# An antibody against a bacterial methyltransferase DNA-binding domain

The surface this antibody covers is a short helix and its neighboring loops, where exposed arginines sit beside aromatic and aliphatic side chains. It belongs to a bacterial protein annotated as containing the DNA-binding domain of a methylated-DNA-[protein]-cysteine S-methyltransferase.

Target: MDFSNGESGKGIFETILDVVRSIPCGHVATYGQIAEKVGTPNARLVGYALSGVNSRYDDVPWHRVINRLGKISVRPSGGMYLQKELLISEGIRFDSEGRVDLEKYGWCVSL

Starting antibody Fv: VH: QVQLQESGPGLVKPSETLSLTCTVSGGSISGYTLSWIRQPPGKGLEWIGYIDYDGDTYYNPSLKSRVTISVDTAKNQFSLNLNSVTAADTAVYYCARSNEGYDFGGILIVILGVWGQGTPVTVSS VL: DIVMTQSPLSLPVTPGEPASMSCRSSQSSSDSDDDSSYDWYLQKPGQSPQLLIYLDIVRFSGVSDRFSGSGSGTNFTLKISRVEAEDVGVYYCMQDSPNTLTFGPGTKVDIK

The predicted pose of the binder on its target:
Amino acid sequence: MDFSNGESGKGIFETILDVVRSIPCGHVATYGQIAEKVGTPNARLVGYALSGVNSRYDDVPWHRVINRLGKISVRPSGGMYLQKELLISEGIRFDSEGRVDLEKYGWCVSL
Amino acid sequence: QVQLQESGPGLVKPSETLSLTCTVSGGSISGYTLSWIRQPPGKGLEWIGYIDYDGDTYYNPSLKSRVTISVDTAKNQFSLNLNSVTAADTAVYYCARSNEGYDFGGILIVILGVWGQGTPVTVSS
Amino acid sequence: DIVMTQSPLSLPVTPGEPASMSCRSSQSSSDSDDDSSYDWYLQKPGQSPQLLIYLDIVRFSGVSDRFSGSGSGTNFTLKISRVEAEDVGVYYCMQDSPNTLTFGPGTKVDIK
């Protein structure tokens, strides 16, 4: 798929995946942080790119990307349960409302 | 090559139900979002609704009380029923199949990449 | 109740020159869970609409790199770097919001 933003010659999808690959184990980033890092205001584009990640992209830690409220979003596939298990296995804790403390576990790619 | 073809009556009487079918060839309807769009003569496009891969339906609020979208997987078809039509429902009706993904909230992103050729429908007595 | 506007409604163009058109929504995304995105469709005379741009900036497969989308908030722009005769038609923007699609009124592009 050729995905032009006109400047890098590198597809925006490949750029998003490369940024996500850089999130360390035990840390999380928000869709908006990834979007800002890759130069798009559209966090939905990040979500779209990650929704296409499956067994073909087993090196992409898609589970480390969460919403700006610190929550895992409900997904039609049920993938939110797997995402939560993966984050817990990395030492991330959820509060009683299902939130991750973004100050504690957030990736230091500040806005 | 995926192709979509609308079919149904071109003339419908006021107060009756408009029924259209979209037949998909060269590809599947399973696992896709399926949409209906219309265009009144000389006017712009109006979204009618879509049915997602799980069978959940979403409709334009202005039409919601009168519209039903359904799927027949065995025939590789999906359909539009619009009840109680008036002259205002005269339009070209398009079906479309979405290439799709989801955003971070699990909300469907609809990408109307494949369209039918459109079928004109006139509502007249 | 989202109102979409497009400007200009009529855009005369000269082949070889750039063209630009805009789309505005009455309602902006203010929350990542409620974010919207914008598509651009071209309807050539006598044809079905065809997708050009989705998710604000993504060119659809097979679409010429002469087309680009940009914008943020409620204001979005489609640009054609060099107009060709086959670009004639009506350009519709569309807002993709959670569970709702809303088309703009269209910009009609004609050769001068």

Antibody residues are marked HC (heavy chain) or LC (light chain) and numbered sequentially along each chain; unmarked residues are the target's. Every structure and effect here comes from a model's prediction of the interface, with nothing measured. Each variant is compared with the working design, the best one so far.

## HC I107->P / LC V58->F

What happens when HC I107, which grazes R44, becomes proline and LC V58, which rests against L45, grows a ring? Predicted affinity is lower, and the model cannot place the antibody confidently. Proline may strain CDR-H3, or phenylalanine may crowd L45.

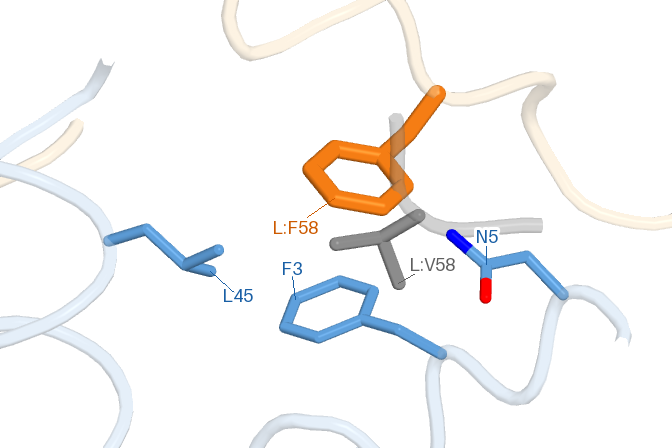
LC V58->F near F3, N5 and L45, with the old side chain gray, the new one orange and target residues blue. Dashes in these pictures mark polar contacts in a single prediction; the description keeps to bonds found in a majority of the models.

## HC G105->A / HC L108->F / LC S30->Q / LC L55->V

LC L55 packs against L45 and Y48, and HC L108 hydrogen-bonds to R44 through the backbone. HC G105 skims S73 and V74, while LC S30 has no lasting contact. How does changing all four fare? Predicted affinity is much lower, with no reliable pose. Valine may be too short to span L45 and Y48, though any of the mutations could contribute.

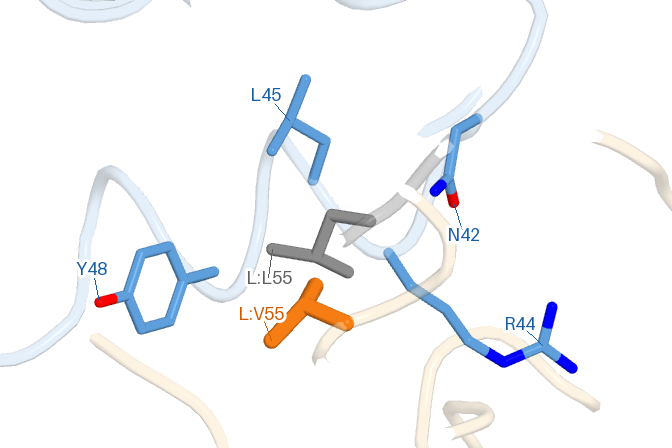
LC L55->V beside N42, R44, L45 and Y48.

## LC D33->T / LC L55->Y

What about a larger residue at LC L55, against L45 and Y48, with threonine replacing the unengaged LC D33? The result is far lower predicted affinity and an uncertain pose. Tyrosine may not fit the space leucine fills.

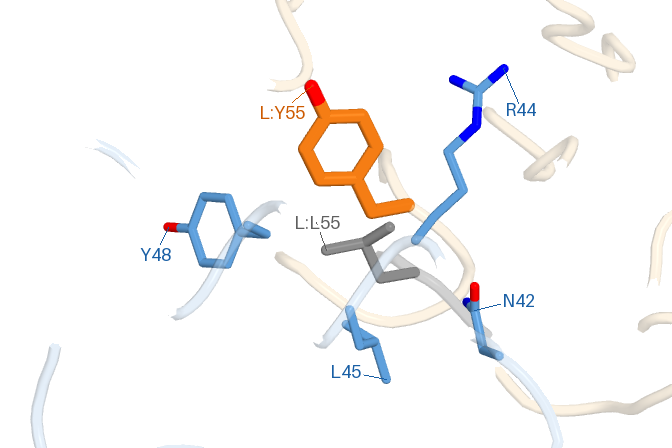
LC L55->Y beside N42, R44, L45 and Y48.

## HC Y53->L / LC L55->T

HC Y53 only brushes P76. What if it becomes leucine while LC L55 offers L45 and Y48 a threonine? Predicted affinity falls steeply, and no convincing complex emerges. A short, polar side chain probably covers this hydrophobic patch poorly.

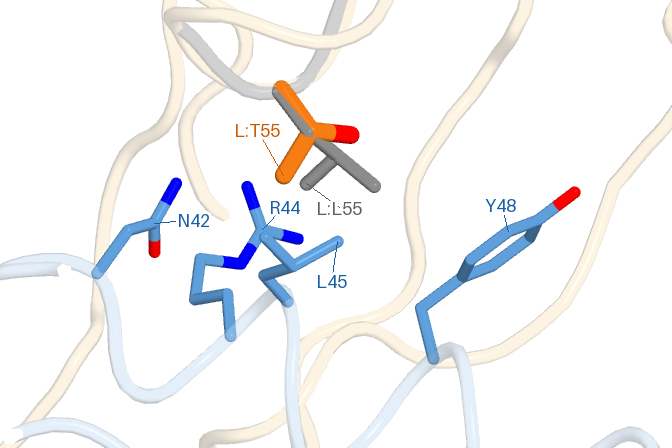
LC L55->T overlaid on the earlier pose, near N42, R44, L45 and Y48.

## HC I109->Y / LC D31->Y / LC D33->H / LC S37->Q

HC I109 lies against Y48, LC D31 forms a salt bridge with R68, LC S37 hydrogen-bonds to R44, and LC D33 has no steady partner. What do larger side chains do here? Predicted affinity is much lower and the pose unresolved. Removing acids near target arginines may hurt, as may the added bulk.

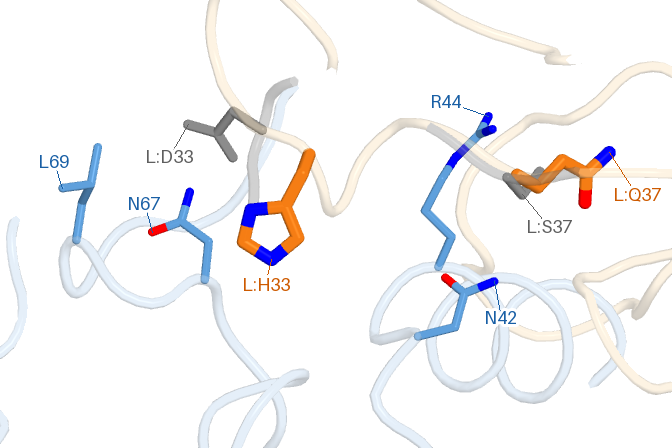
LC D33->H / LC S37->Q overlaid on the earlier pose, near N42, R44, N67 and L69.

## HC L108->F / LC L55->P

How do rings fare at HC L108, backbone-bonded to R44, and LC L55, against L45 and Y48? They give far lower predicted affinity, without a trustworthy pose. Proline may distort CDR-L2. Smaller, larger, polar and rigid replacements all suggest that leucine suits LC position 55, although none is tested alone.

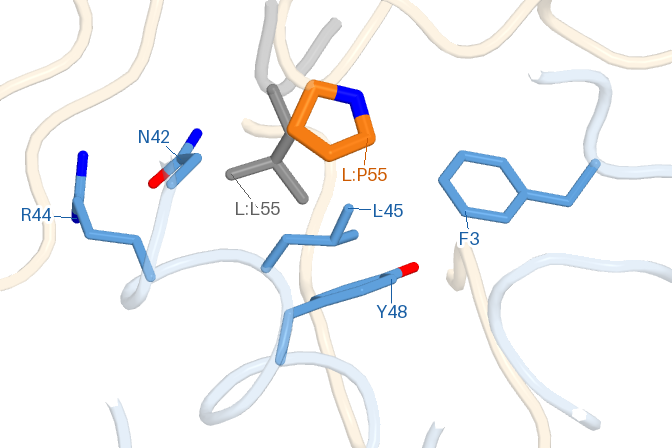
LC L55->P overlaid on the earlier pose, near F3, N42, R44, L45 and Y48.

## HC Y102->L / HC F104->M / HC G105->P / LC D96->Y

HC Y102 packs against P76 and makes backbone hydrogen bonds with Y48 and S51. HC F104 nestles among Y31, A43 and R44 and bonds to S73 through the backbone. HC G105 skims S73 and V74, and LC D96 has a backbone hydrogen bond with R44. What follows from replacing them together? Predicted affinity is lower, and the antibody's placement is uncertain. Proline may reshape CDR-H3, or R44 may lose a useful nearby acid.

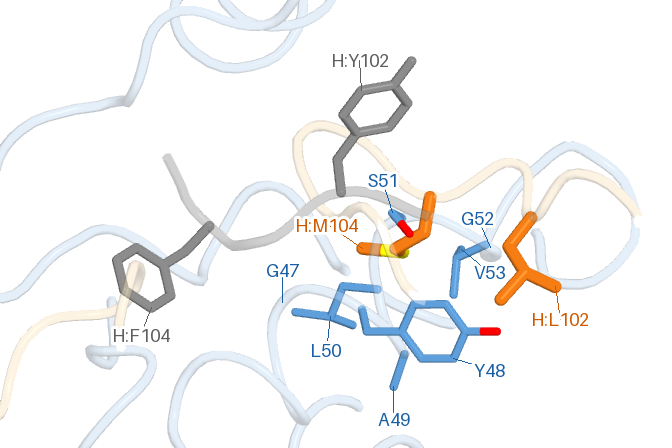
HC F104->M / HC Y102->L overlaid on the earlier pose, near target residues G47 through V53.

## HC Y53->S / LC S30->R

What comes of shrinking HC Y53, at the edge of P76, and adding charge at the unengaged LC S30? Predicted affinity is higher, so this becomes the working design. Neither new residue touches the target steadily, leaving the gain unexplained by contacts.

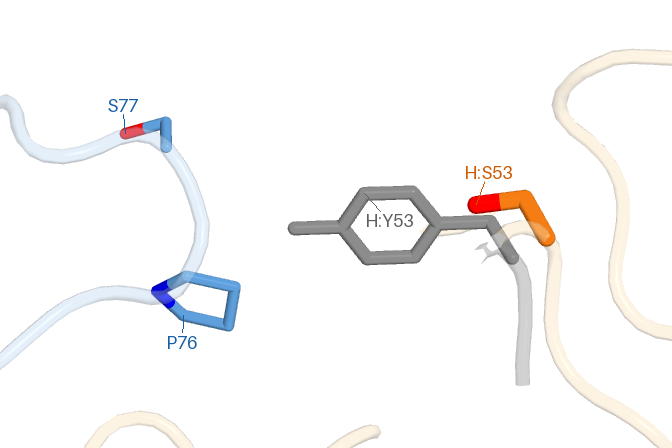
HC Y53->S near P76 and S77.

## HC F104->L / HC L108->E / LC Y54->K / LC D56->G

HC F104 meets Y31, A43, R44 and S73, and LC D56 packs against and hydrogen-bonds to N42. HC L108 now just grazes R44, as framework residue LC Y54 does F13 and Y48. Where does this set lead? Predicted affinity is much lower, with no dependable pose. Glycine cannot supply a side chain for N42, and new charges may suit the hydrophobic surroundings poorly.

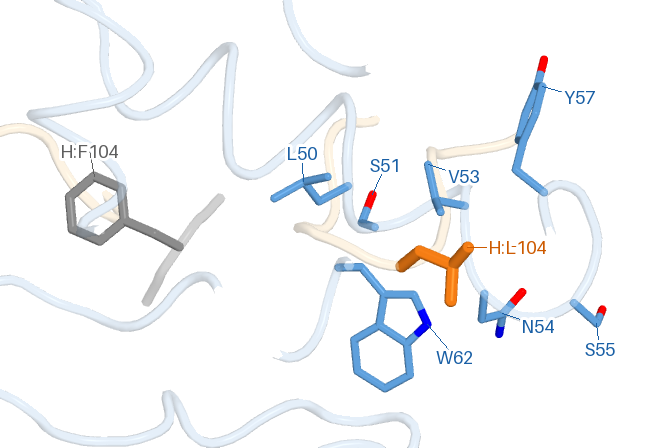
HC F104->L overlaid on the earlier pose, near L50, S51, V53, N54, S55, Y57 and W62.

## HC E100->T / HC G105->D

HC E100 has no steady contact, and HC G105 skims S73 and V74. What if the first loses a charge and the second gains one? Predicted affinity rises, and both mutations join the working design. HC T100 stays unengaged, while HC D105 lightly touches N67, S73 and V74. Aspartate may suit this partly polar rim, but such faint contacts explain little.

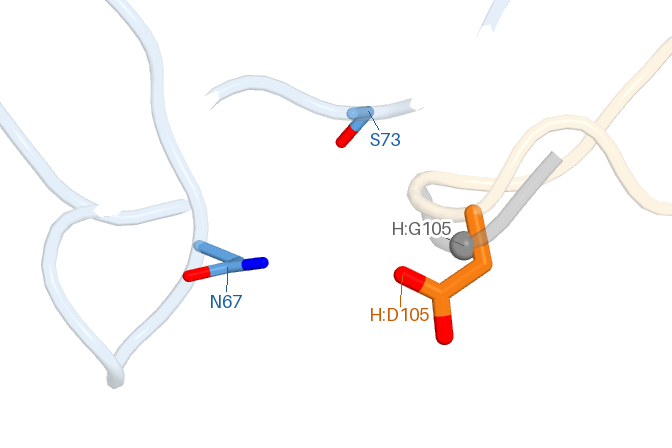
HC G105->D near N67 and S73.

## HC I29->V / LC D35->N / LC S36->Y / LC N99->Y

LC D35 has a backbone hydrogen bond with R44, which LC S36 brushes; HC I29 and LC N99 lack stable contacts. What is their combined effect when mutated? Predicted affinity is higher, and all four mutations carry forward. Contacts at these positions are unchanged, but LC D33 now packs against R68, so CDR-L1 may have settled differently.

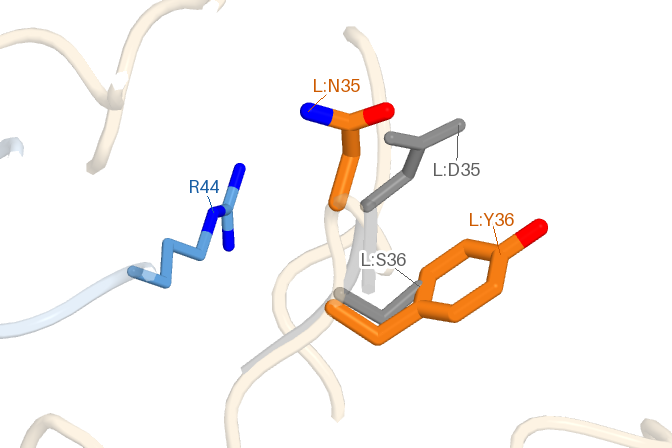
LC D35->N / LC S36->Y beside R44.

## HC Y102->F / HC D105->G

HC Y102 engages Y48, S51 and P76, while HC D105 grazes V74. What happens without the former's hydroxyl and the latter's side chain? Predicted affinity is far lower. HC F102 keeps Y48 and P76 but loses the S51 bond, and HC G105 skims S73 and V74. LC L55 gains packing against R44, while LC D33 loses it against R68. The glycine may loosen CDR-H3, though its effect is not isolated.

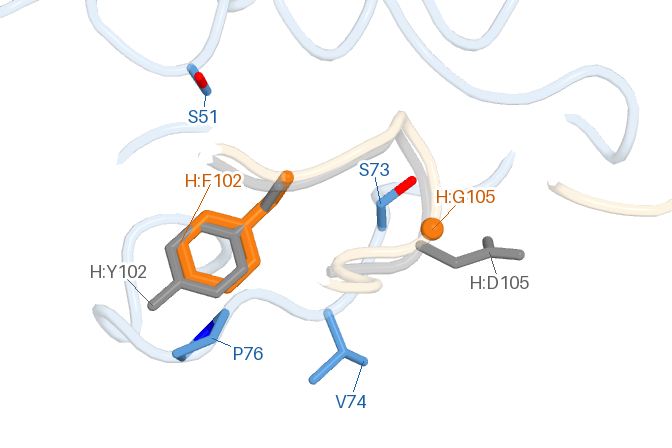
HC Y102->F / HC D105->G near S51, S73, V74 and P76.

## HC T100->V / HC I109->L / LC D33->G / LC F60->K

LC D33 now packs against and salt-bridges R68, and HC I109 rests on R44 and Y48. HC T100 brushes M1, and LC F60 has no steady partner. How does this combination do? Predicted affinity drops sharply. HC L109 keeps its packing, but the other new residues make no lasting contact, and LC D96 loses a salt bridge with R44. Weaker charge pairing with both arginines is a plausible cause.

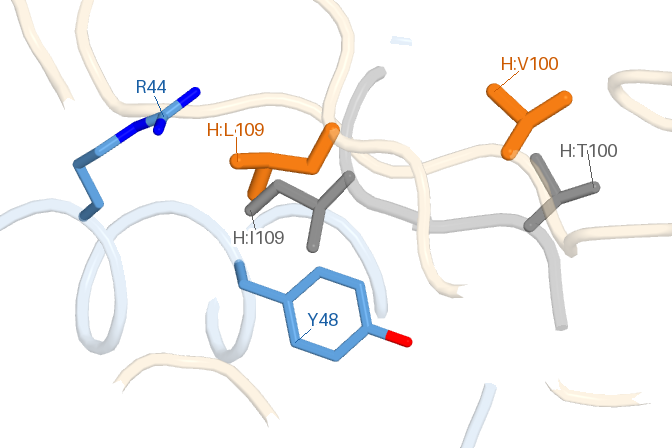
HC I109->L / HC T100->V, shown with R44 and Y48.

## LC D34->L / LC Y54->R

LC Y54 now packs against F13, while LC D34 has no steady contact. What do arginine and leucine bring, respectively? They leave predicted affinity much lower. LC R54 only grazes D2 and F13, LC L34 only grazes R44 and R68, and LC D33 stops packing against R68. Lost aromatic packing and a more positive antibody surface may both matter.

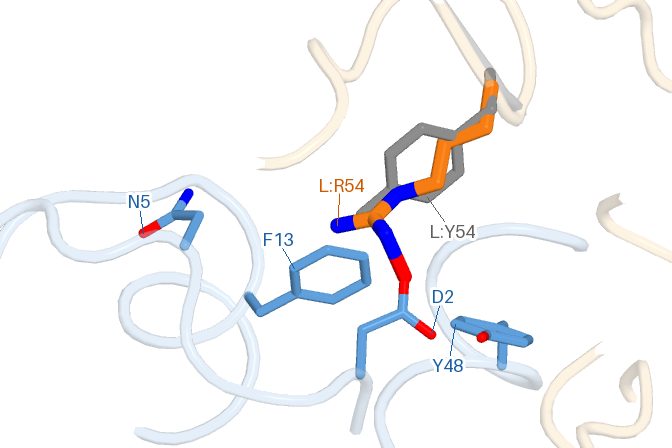
LC Y54->R near D2, N5, F13 and Y48.

## HC Y102->L / HC F104->N / HC G106->M / HC I107->D

HC Y102 engages Y48, S51 and P76, and HC F104 meets Y31, A43, R44 and S73. HC G106 skims V74 and P76, and HC I107 brushes R44. How does rewriting this stretch turn out? Predicted affinity is about the same, and the working design stays. HC L102 keeps the tyrosine's contacts, so the S51 bond needs no hydroxyl here. HC N104 retains only Y31 and A43, and HC D107 is unengaged. New packing of HC M106 against R75 may offset those losses.

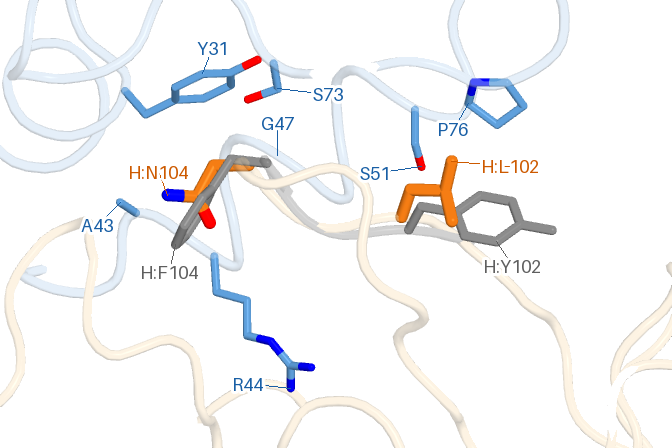
HC F104->N / HC Y102->L among Y31, A43, R44, G47, S51, S73 and P76.

## HC Y32->H / HC S98->A / LC R30->S / LC S32->D

Of these residues, only LC S32 has a steady contact, a backbone-to-backbone hydrogen bond with A43. What does mutating them do? Predicted affinity is higher, making this the working design. LC D32 gives up that bond and takes over the packing and salt bridge with R68 from LC D33; the other new residues remain unengaged. LC Y36 gains a backbone hydrogen bond with N42 and LC L55 packs against R44, while HC Y102 loses its Y48 bond. A more acidic CDR-L1 may suit R68, but no mutation can be credited alone.

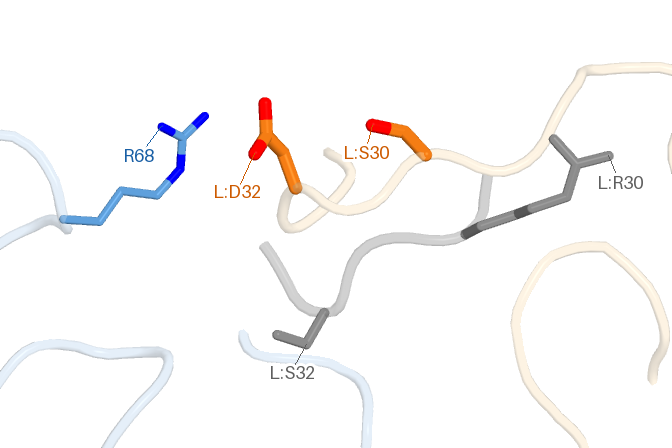
LC S32->D / LC R30->S near R68, with the previous antibody overlaid on the new pose.

## The resulting design

That last variant is the best overall, with a confidently modelled interface and far higher predicted affinity than the start. It carries HC I29->V / HC Y32->H / HC Y53->S / HC S98->A / HC E100->T / HC G105->D / LC S32->D / LC D35->N / LC S36->Y / LC N99->Y.

Final sequence: VH: QVQLQESGPGLVKPSETLSLTCTVSGGSVSGHTLSWIRQPPGKGLEWIGYIDSDGDTYYNPSLKSRVTISVDTAKNQFSLNLNSVTAADTAVYYCARANTGYDFDGILIVILGVWGQGTPVTVSS VL: DIVMTQSPLSLPVTPGEPASMSCRSSQSSSDDDDNYSYDWYLQKPGQSPQLLIYLDIVRFSGVSDRFSGSGSGTNFTLKISRVEAEDVGVYYCMQDSPYTLTFGPGTKVDIK

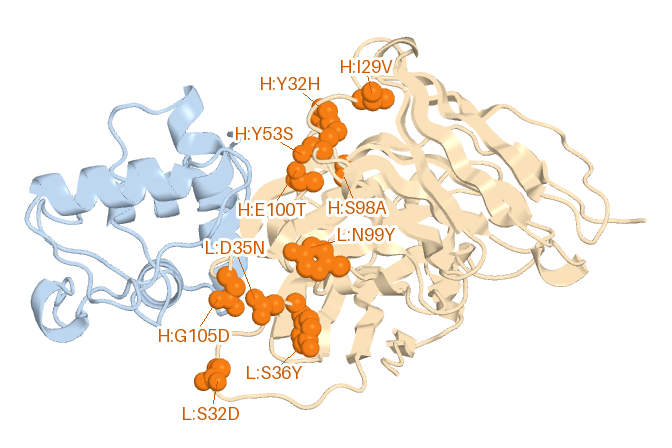
The final complex, with the target pale blue, the antibody pale orange and side chains that differ from the start as orange spheres.

## What this target wants

The predictions favor acids facing the arginines: HC D103 and LC D96 for R44, and a CDR-L1 aspartate, here LC D32, for R68. N42 takes polar partners, notably LC D56.

They also favor aliphatic side chains over L45 and Y48, supplied by LC L55, I57 and V58 and HC I109 and I111, with aromatic LC Y54 against F13. HC Y102 and F104 reach P76 and Y31, yet need not be aromatic in every context. HC position 105 appears to prefer aspartate to glycine.

Because mutations always come in groups, the warnings are inferences. The predictions argue against replacing LC L55, putting positive charge at LC position 54, introducing proline into the contacting loops, or leaving R44 and R68 without acidic partners.